The target is a Sel1 repeat family protein from Acinetobacter.

Target sequence: MWITKSAHNDNRVASYDLGVIYHEGKIIQKDLDRAIYWYKYSANLGYSPAQLHLVNLYQLGYGTTTPENKALAQDMYQEKIDSKSVQAFMFMAESYHYGRNDFPLDLQLARQWYQNAANLGLREAKERLKNLK

Starting antibody Fv, numbered sequentially along each chain: VH: EVQLLESGGGLVQPGGSLRLSCAASGFTIRVDDMSWVRQAPGKGLELVSDIGVKFISYATYYSDSVKDRFTISRDDSKNTLYLQMNSLRAEDTAVYYCTVDPFFILGYWGQGTLVTVSS VL: DIQLTQSPSSLSASVGDRVTITCRASQSLNKNGINRLHWYQQKPGKAPKLLIYRASRLQSGVPSRFSGSGSGTDFTLTISSLQPEDFATYYCQHYYSSPFTFGGGTKVEIK

The two are predicted to dock like this:
Amino acid sequence: MWITKSAHNDNRVASYDLGVIYHEGKIIQKDLDRAIYWYKYSANLGYSPAQLHLVNLYQLGYGTTTPENKALAQDMYQEKIDSKSVQAFMFMAESYHYGRNDFPLDLQLARQWYQNAANLGLREAKERLKNLK
Amino acid sequence: EVQLLESGGGLVQPGGSLRLSCAASGFTIRVDDMSWVRQAPGKGLELVSDIGVKFISYATYYSDSVKDRFTISRDDSKNTLYLQMNSLRAEDTAVYYCTVDPFFILGYWGQGTLVTVSS
Amino acid sequence: DIQLTQSPSSLSASVGDRVTITCRASQSLNKNGINRLHWYQQKPGKAPKLLIYRASRLQSGVPSRFSGSGSGTDFTLTISSLQPEDFATYYCQHYYSSPFTFGGGTKVEIK
């Protein structure tokens, strides 16, 4: 079972970064199949940004589209929001702020998500709100 | 309609061979790990083999009970998973289920195909 | 490989009863805050169906009378008010690492 072998030393951030590299296609040619692979790996290690990327890609019709798998992805997304994950709030804010990873650029939604993170006490979110035009 | 459909089961003598197929329709399997899970009559569930995606060169796992006798494969262009079973033994008698693994959770299963190994 | 031990192997209960099934793992299934333990229901002649994933999350479409709890090595599936359609065998399954394995199952009979 090579996909569950911990070759990356349980490095959920490194696997997430690989997902982003293949997703954005700036350094390496864009490859969503590989992006999904690394996002799944990182999300299985509990990394919220990777899970949120997976949910977004599934909502856009990439990856497996069975109703059961879509429902799993949606429930995993909602779990992070319901638990008030600062990582999930900042991921949403930055995605709308910069229009990244197939999110639309939407400064009003970005502001709302930064405010959610700031309300939890995150100083970075408060600074982002001050600089948001 | 979304479906995983196993086929190729049947009655076979010890030492014989069978090839199982699992055809997916209504969704694609390209980015998902796939597994064969079996259940002997009146018994529990046992992982037989799984197979990864193209990016990891279709990396495979086999349980010790089937290693060197069974070969898992997939054809993403036909949206189909396969299990070649050689040197069959009585203890291989089971219902064989195909399942798709998108999140390290077996959220969707086929209905299974019965393999009976009997002299 | 990680061993999963289910208790009891079988039970009989009446409609309306609270039913509790346990699953114990030979090592912790918690990695980075996620318990990699899942529960399946299998009715006679049918394929297994996912009920609960990651110890406590209900799969879409599963009645709220089903719940999961536990962490690390000790996990519980609870049916708060048993219904006639809950006659089935229940399996726990870990996907902490490869290979994934299943518990021995718990057969629930309605009396």

All structures and outcomes here come from computation, and none has been measured in an experiment.

Versus the starting design, the first mutant, with heavy-chain V31->I, heavy-chain Y108->R and light-chain Y53->H, is predicted to bind better. In CDR-H1, I31 keeps the valine's packing on target D33 and I36 and its backbone hydrogen bond to target K40. In CDR-H3, R108 forms a salt bridge with target E68, which the tyrosine only lay against. The framework H53 still touches target L72 and D75, but gives up target M76 and a hydrogen bond to D75. Nearby, light-chain R54 gains a salt bridge to target D75. Better charge pairing is a plausible cause, though no substitution is tested alone. This mutant becomes the parent.

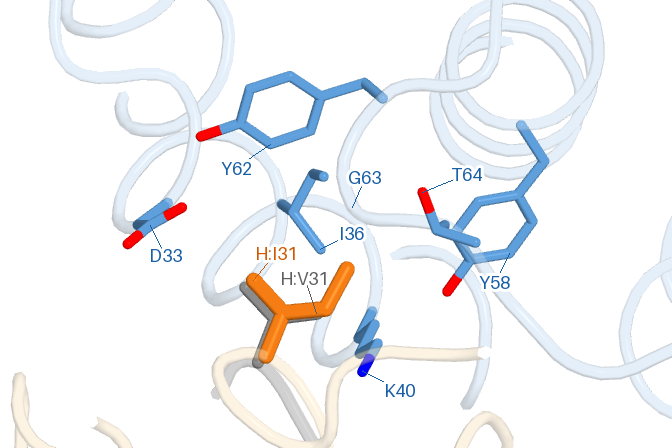
Heavy-chain V31->I near target D33, I36, K40 and G63, with the old side chain in gray, the new one in orange and target residues in blue. Only one of the repeated predictions is pictured each time, with dashes for its possible hydrogen bonds; the text follows the consensus of the predictions, so the two can differ.

If heavy-chain I56->R and F103->L are made, the binder is expected to bind the target better. In CDR-H2, R56 keeps the isoleucine's packing on target Y37 and adds hydrogen bonds to target Y37 and H8. In CDR-H3, the phenylalanine lay against target L54, Y58, L72, A73 and M76, whereas the smaller leucine touches K40 and L72. The new hydrogen bonds may outweigh the lost packing, or leucine may simply fit more easily. Both substitutions join the parent.

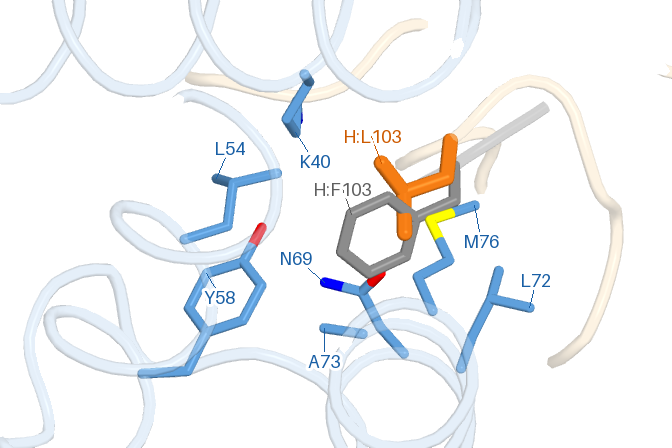
Heavy-chain F103->L among target K40, L54, Y58, L72, A73 and M76.

Relative to the parent, heavy-chain F104->G with R108->N makes the predicted interaction far weaker. The CDR-H3 phenylalanine rested on target N44, and glycine makes no lasting contact. N108 hydrogen bonds to target T66 and E68, but without a charge it cannot keep the salt bridge to E68. Either loss could matter, and the parent stays.

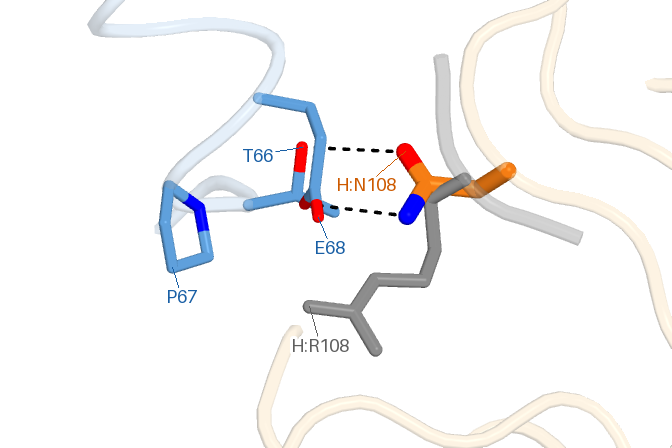
Heavy-chain R108->N beside target T66, P67 and E68.

Against the parent, the mutant with heavy-chain V53->I, heavy-chain I105->F and light-chain R36->V is predicted to bind far worse. In CDR-H2, I53 touches target Y37 as the valine did. In CDR-H3, F105 spreads from target L72 onto L54, Y58, N69, A73 and M76. In CDR-L1, however, valine cannot make the arginine's hydrogen bond to the backbone of target N44. The lost bond may be costly, or the ring may crowd the loop. The mutant is dropped despite its broader hydrophobic contact.

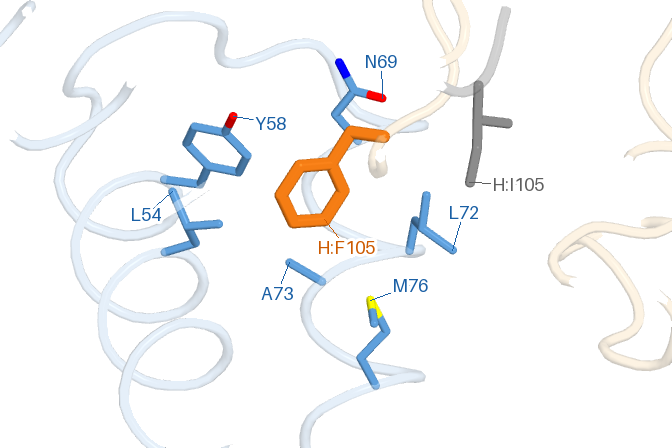
Heavy-chain I105->F near target L54, Y58, L72 and M76, with the old binder laid onto the new pose.

With light-chain I34->K, the binder is expected to bind about equally well. This CDR-L1 residue trades packing on target L45 for a salt bridge to target E79, which also puts its positive charge near target K80. Attraction and repulsion may roughly cancel, and the parent keeps its isoleucine.

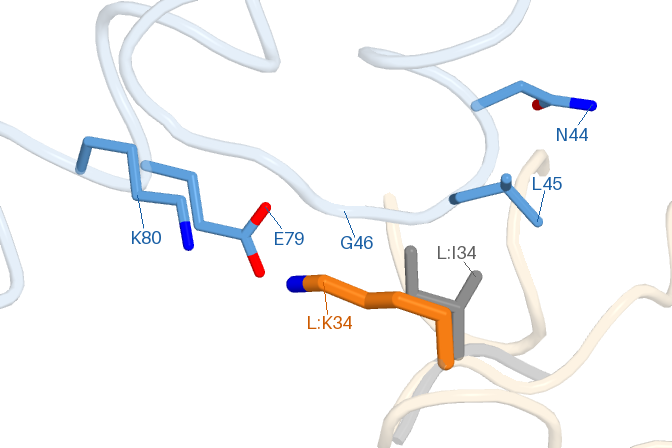
Light-chain I34->K near target L45, E79 and K80.

Relative to the parent, heavy-chain F55->N, heavy-chain P102->Y and light-chain R54->H together weaken the predicted interaction. In CDR-H2, N55 keeps target R34 but loses the phenylalanine's contacts with the rings of target Y37 and W38. In CDR-L2, H54 stays on target M76 but loses salt bridges to target D75 and E79. In CDR-H3, the proline touched only target N69, while tyrosine also reaches K40, L72, A73 and M76 and hydrogen bonds to Q51. Those gains apparently fail to cover the losses, and none of the three is kept.

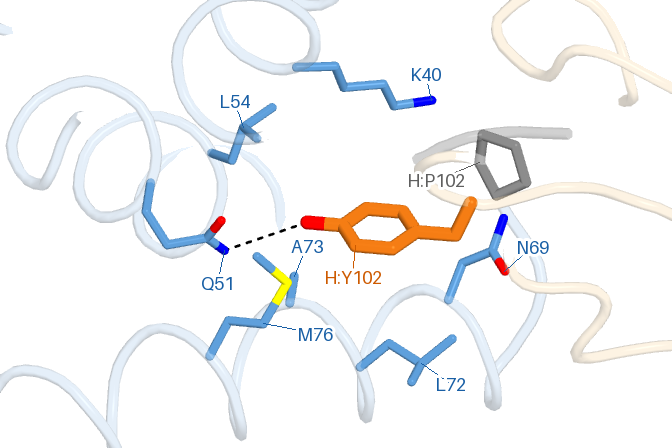
Heavy-chain P102->Y among target K40, Q51, N69, L72 and M76.

Versus the parent, heavy-chain R56->F is predicted to bind worse. The ring lies against target H8, Y37 and W38, but cannot make the arginine's hydrogen bonds to H8 and Y37. Since this is a lone substitution, it suggests that the position needs a polar group even among aromatic neighbors. Arginine stays.

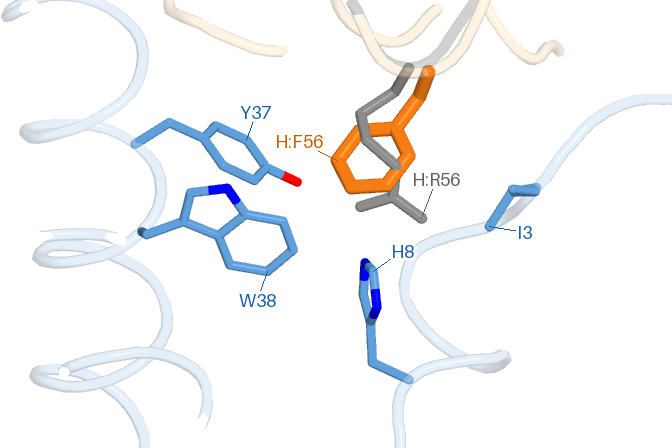
Heavy-chain R56->F beside target H8, Y37 and W38.

If heavy-chain F55->L and light-chain I34->P are made, the binder is expected to bind worse. L55 touches the same target residues as the phenylalanine, R34, Y37 and W38, but neighboring heavy-chain R56 loses its hydrogen bond to Y37. P34 leaves target L45 and only grazes N44. A flat ring may suit the aromatic patch better than leucine does, or proline may distort CDR-L1. The parent is unchanged.

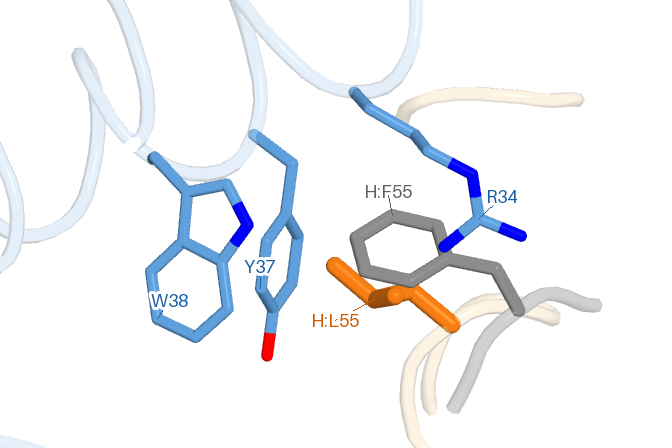
Heavy-chain F55->L against target R34, Y37 and W38.

Relative to the parent, light-chain I34->Y makes the predicted interaction neither clearly stronger nor weaker. The tyrosine exchanges target L45 for N44 and G46 and hydrogen bonds to target Q51, while heavy-chain R56 loses its bond to target H8. With lysine also tolerated, light-chain position 34 seems to have several comparable ways of meeting the target. Isoleucine is retained.

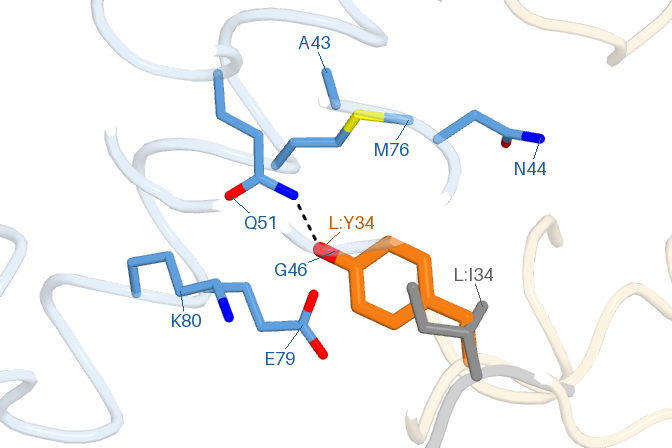
Light-chain I34->Y near target N44, G46 and Q51.

Compared with the parent, heavy-chain F104->S with G107->Y is predicted to bind far worse. Serine loses the phenylalanine's hold on target N44. Further along CDR-H3, tyrosine lies against target E68 and L72, where glycine only brushed E68. This mutant and the earlier F104->G one both remove the ring, which points to F104 being important, although each carries a second substitution. The parent stands.

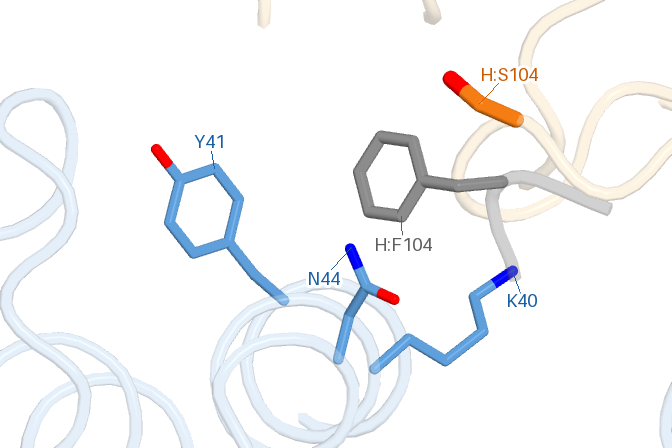
Heavy-chain F104->S near target K40, Y41 and N44.

If heavy-chain R56->F, P102->R and F104->I are made, the binder is expected to bind far worse. The prediction settles on no reliable arrangement of the complex, so the new contacts are unknown. In the parent, these positions hydrogen bond to target H8 and Y37, touch target N69 and rest on target N44, respectively. R56->F was already unfavorable alone, but the share of the other two cannot be separated. The mutant is discarded.

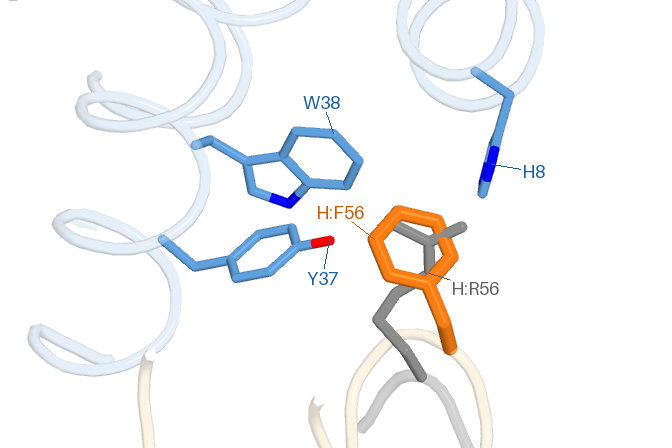
Heavy-chain R56->F near target H8, Y37 and W38, with the mutant laid onto the parent's pose.

Relative to the parent, heavy-chain T28->Q, heavy-chain R108->L and light-chain R54->S make the predicted interaction far weaker. Again there is no trustworthy pose to inspect. In the parent, the backbone of T28 in CDR-H1 bonds to that of target T64, R108 pairs with target E68, and R54 pairs with target D75 and E79. Removing both arginines from these acidic partners is a likely cause, and the parent is kept.

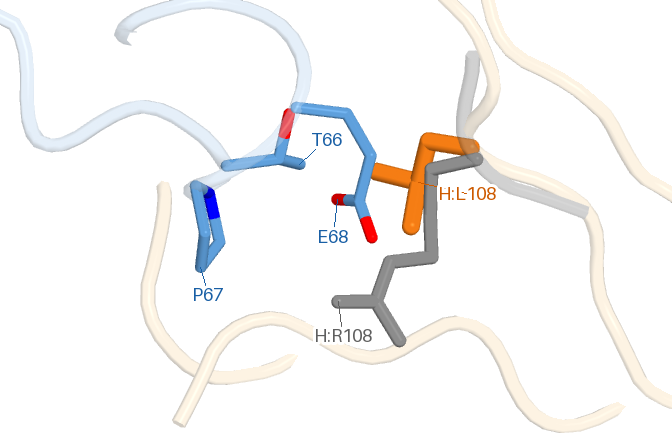
Heavy-chain R108->L near target T66, P67 and E68, with the mutant laid onto the parent's pose.

Versus the parent, heavy-chain P102->G is predicted to bind better. Glycine gives up the proline's contact with target N69 and makes a backbone hydrogen bond to target K40. Heavy-chain T28 gains a hydrogen bond to the backbone of target T64, and heavy-chain V100 settles on target T66, while heavy-chain I31 and V53 lose contact with target D33 and Y37, respectively. The flexible glycine may let CDR-H3 seat more comfortably, which would fit the poorer showing of the mutants with tyrosine or arginine here. This becomes the parent.

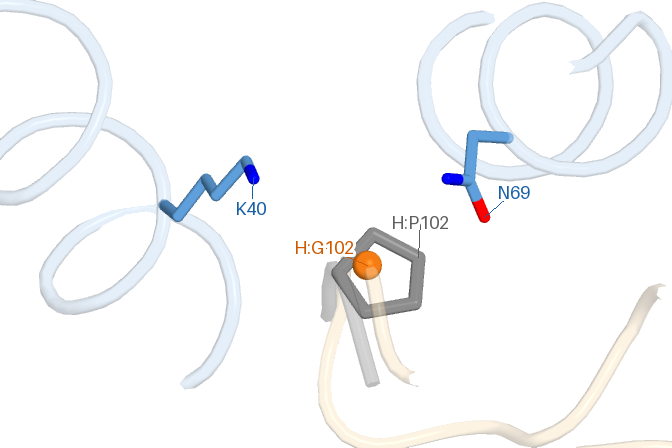
Heavy-chain P102->G beside target K40 and N69.

If heavy-chain R56->Q is made, the binder is expected to bind about equally well. Glutamine loses the arginine's contact with target T4 but keeps both the packing and the hydrogen bond to target Y37. Set beside the phenylalanine result, this suggests that hydrogen bonding matters more than positive charge here. The parent keeps arginine.

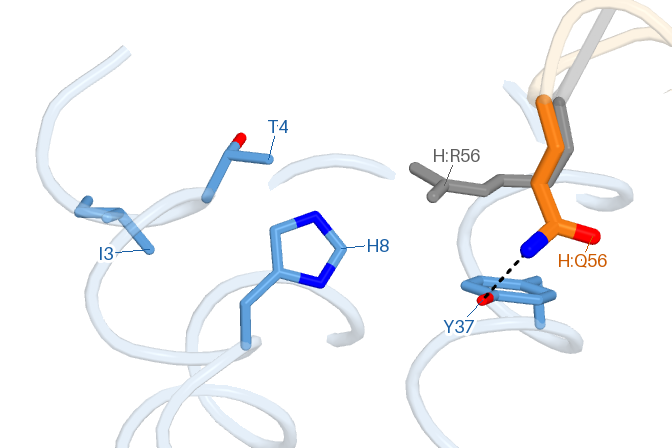
Heavy-chain R56->Q near target T4, H8 and Y37.

Relative to the parent, light-chain S98->I leaves the predicted interaction about as strong. The CDR-L3 serine touched target W2, while isoleucine finds no steady partner, and heavy-chain V100 slips off target T66. Neither contact appears to contribute much, and the substitution is not kept.

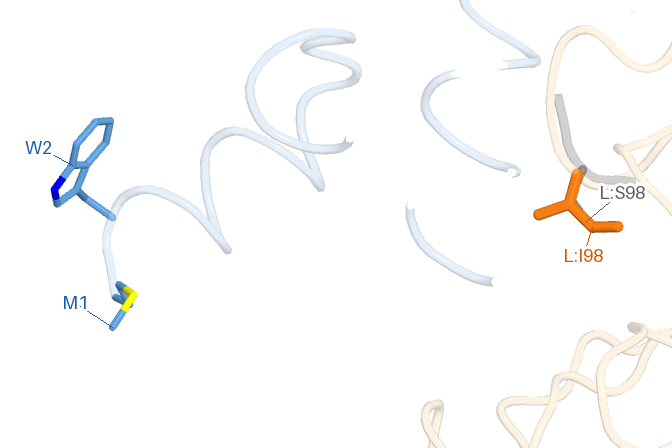
Light-chain S98->I near target M1 and W2.

Against the parent, the mutant with heavy-chain R30->S, heavy-chain I105->T and light-chain N32->Y is predicted to bind worse. In CDR-H1, S30 loses the salt bridge to target D33, and in CDR-H3, the polar T105 loses the packing on target L72. In CDR-L1, tyrosine lies against target L45, which the asparagine only skimmed. The binder also shifts on the target, rearranging heavy-chain T28's bonds to target T64 and breaking heavy-chain D32's bond to target T65. The added ring apparently cannot make up for these losses, and the parent remains.

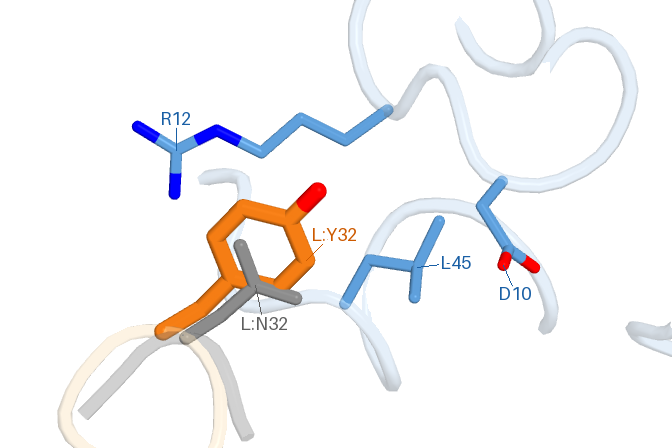
Light-chain N32->Y near target D10, R12 and L45.

The best design overall carries heavy-chain V31->I, I56->R, P102->G, F103->L and Y108->R, plus light-chain Y53->H. It is predicted to bind far better than the starting design, with a confidently modelled interface.

Final sequence: VH: EVQLLESGGGLVQPGGSLRLSCAASGFTIRIDDMSWVRQAPGKGLELVSDIGVKFRSYATYYSDSVKDRFTISRDDSKNTLYLQMNSLRAEDTAVYYCTVDGLFILGRWGQGTLVTVSS VL: DIQLTQSPSSLSASVGDRVTITCRASQSLNKNGINRLHWYQQKPGKAPKLLIHRASRLQSGVPSRFSGSGSGTDFTLTISSLQPEDFATYYCQHYYSSPFTFGGGTKVEIK

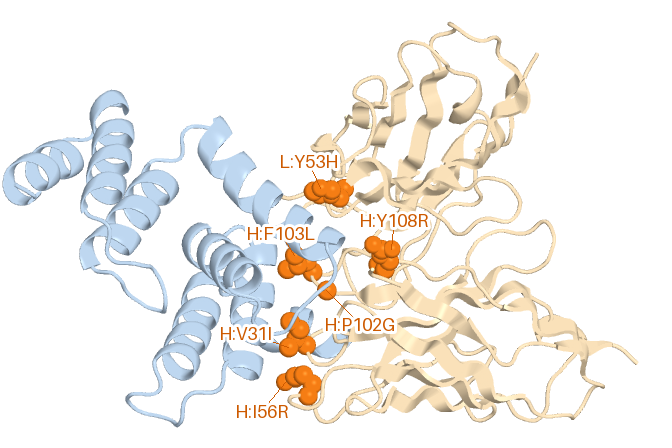
The whole final complex, with the target in pale blue, the binder in pale orange and side chains that differ from the start as orange spheres.

For this target, the predictions favor arginines facing its acidic residues: heavy-chain R108 at target E68, heavy-chain R30 at target D33, and light-chain R54 and R57 around target D75 and E79. Target K40 takes a salt bridge from heavy-chain D32 and backbone hydrogen bonds from heavy-chain I31 and G102, and target N44 takes hydrogen bonds from light-chain R36.

They also favor aromatic rings at heavy-chain 55, against target R34, Y37 and W38, and at heavy-chain 104, against target K5, Y41 and N44. Medium-sized aliphatic side chains at heavy-chain 103 and 105 cover the patch around target L72. Most of these preferences are inferred from combined substitutions. The firmest, from single ones, are glycine at heavy-chain 102 and a hydrogen-bonding side chain such as arginine or glutamine at heavy-chain 56. Light-chain 34 accepts isoleucine, lysine or tyrosine, and light-chain 98 serine or isoleucine.

The predictions argue against removing the salt-bridging arginines, replacing heavy-chain F55 or F104 with smaller residues, or putting phenylalanine at heavy-chain 56. They also discourage adding bulk to CDR-H3 just to touch more of the target, since every mutant with a new ring at heavy-chain 102, 105 or 107 falls behind its parent.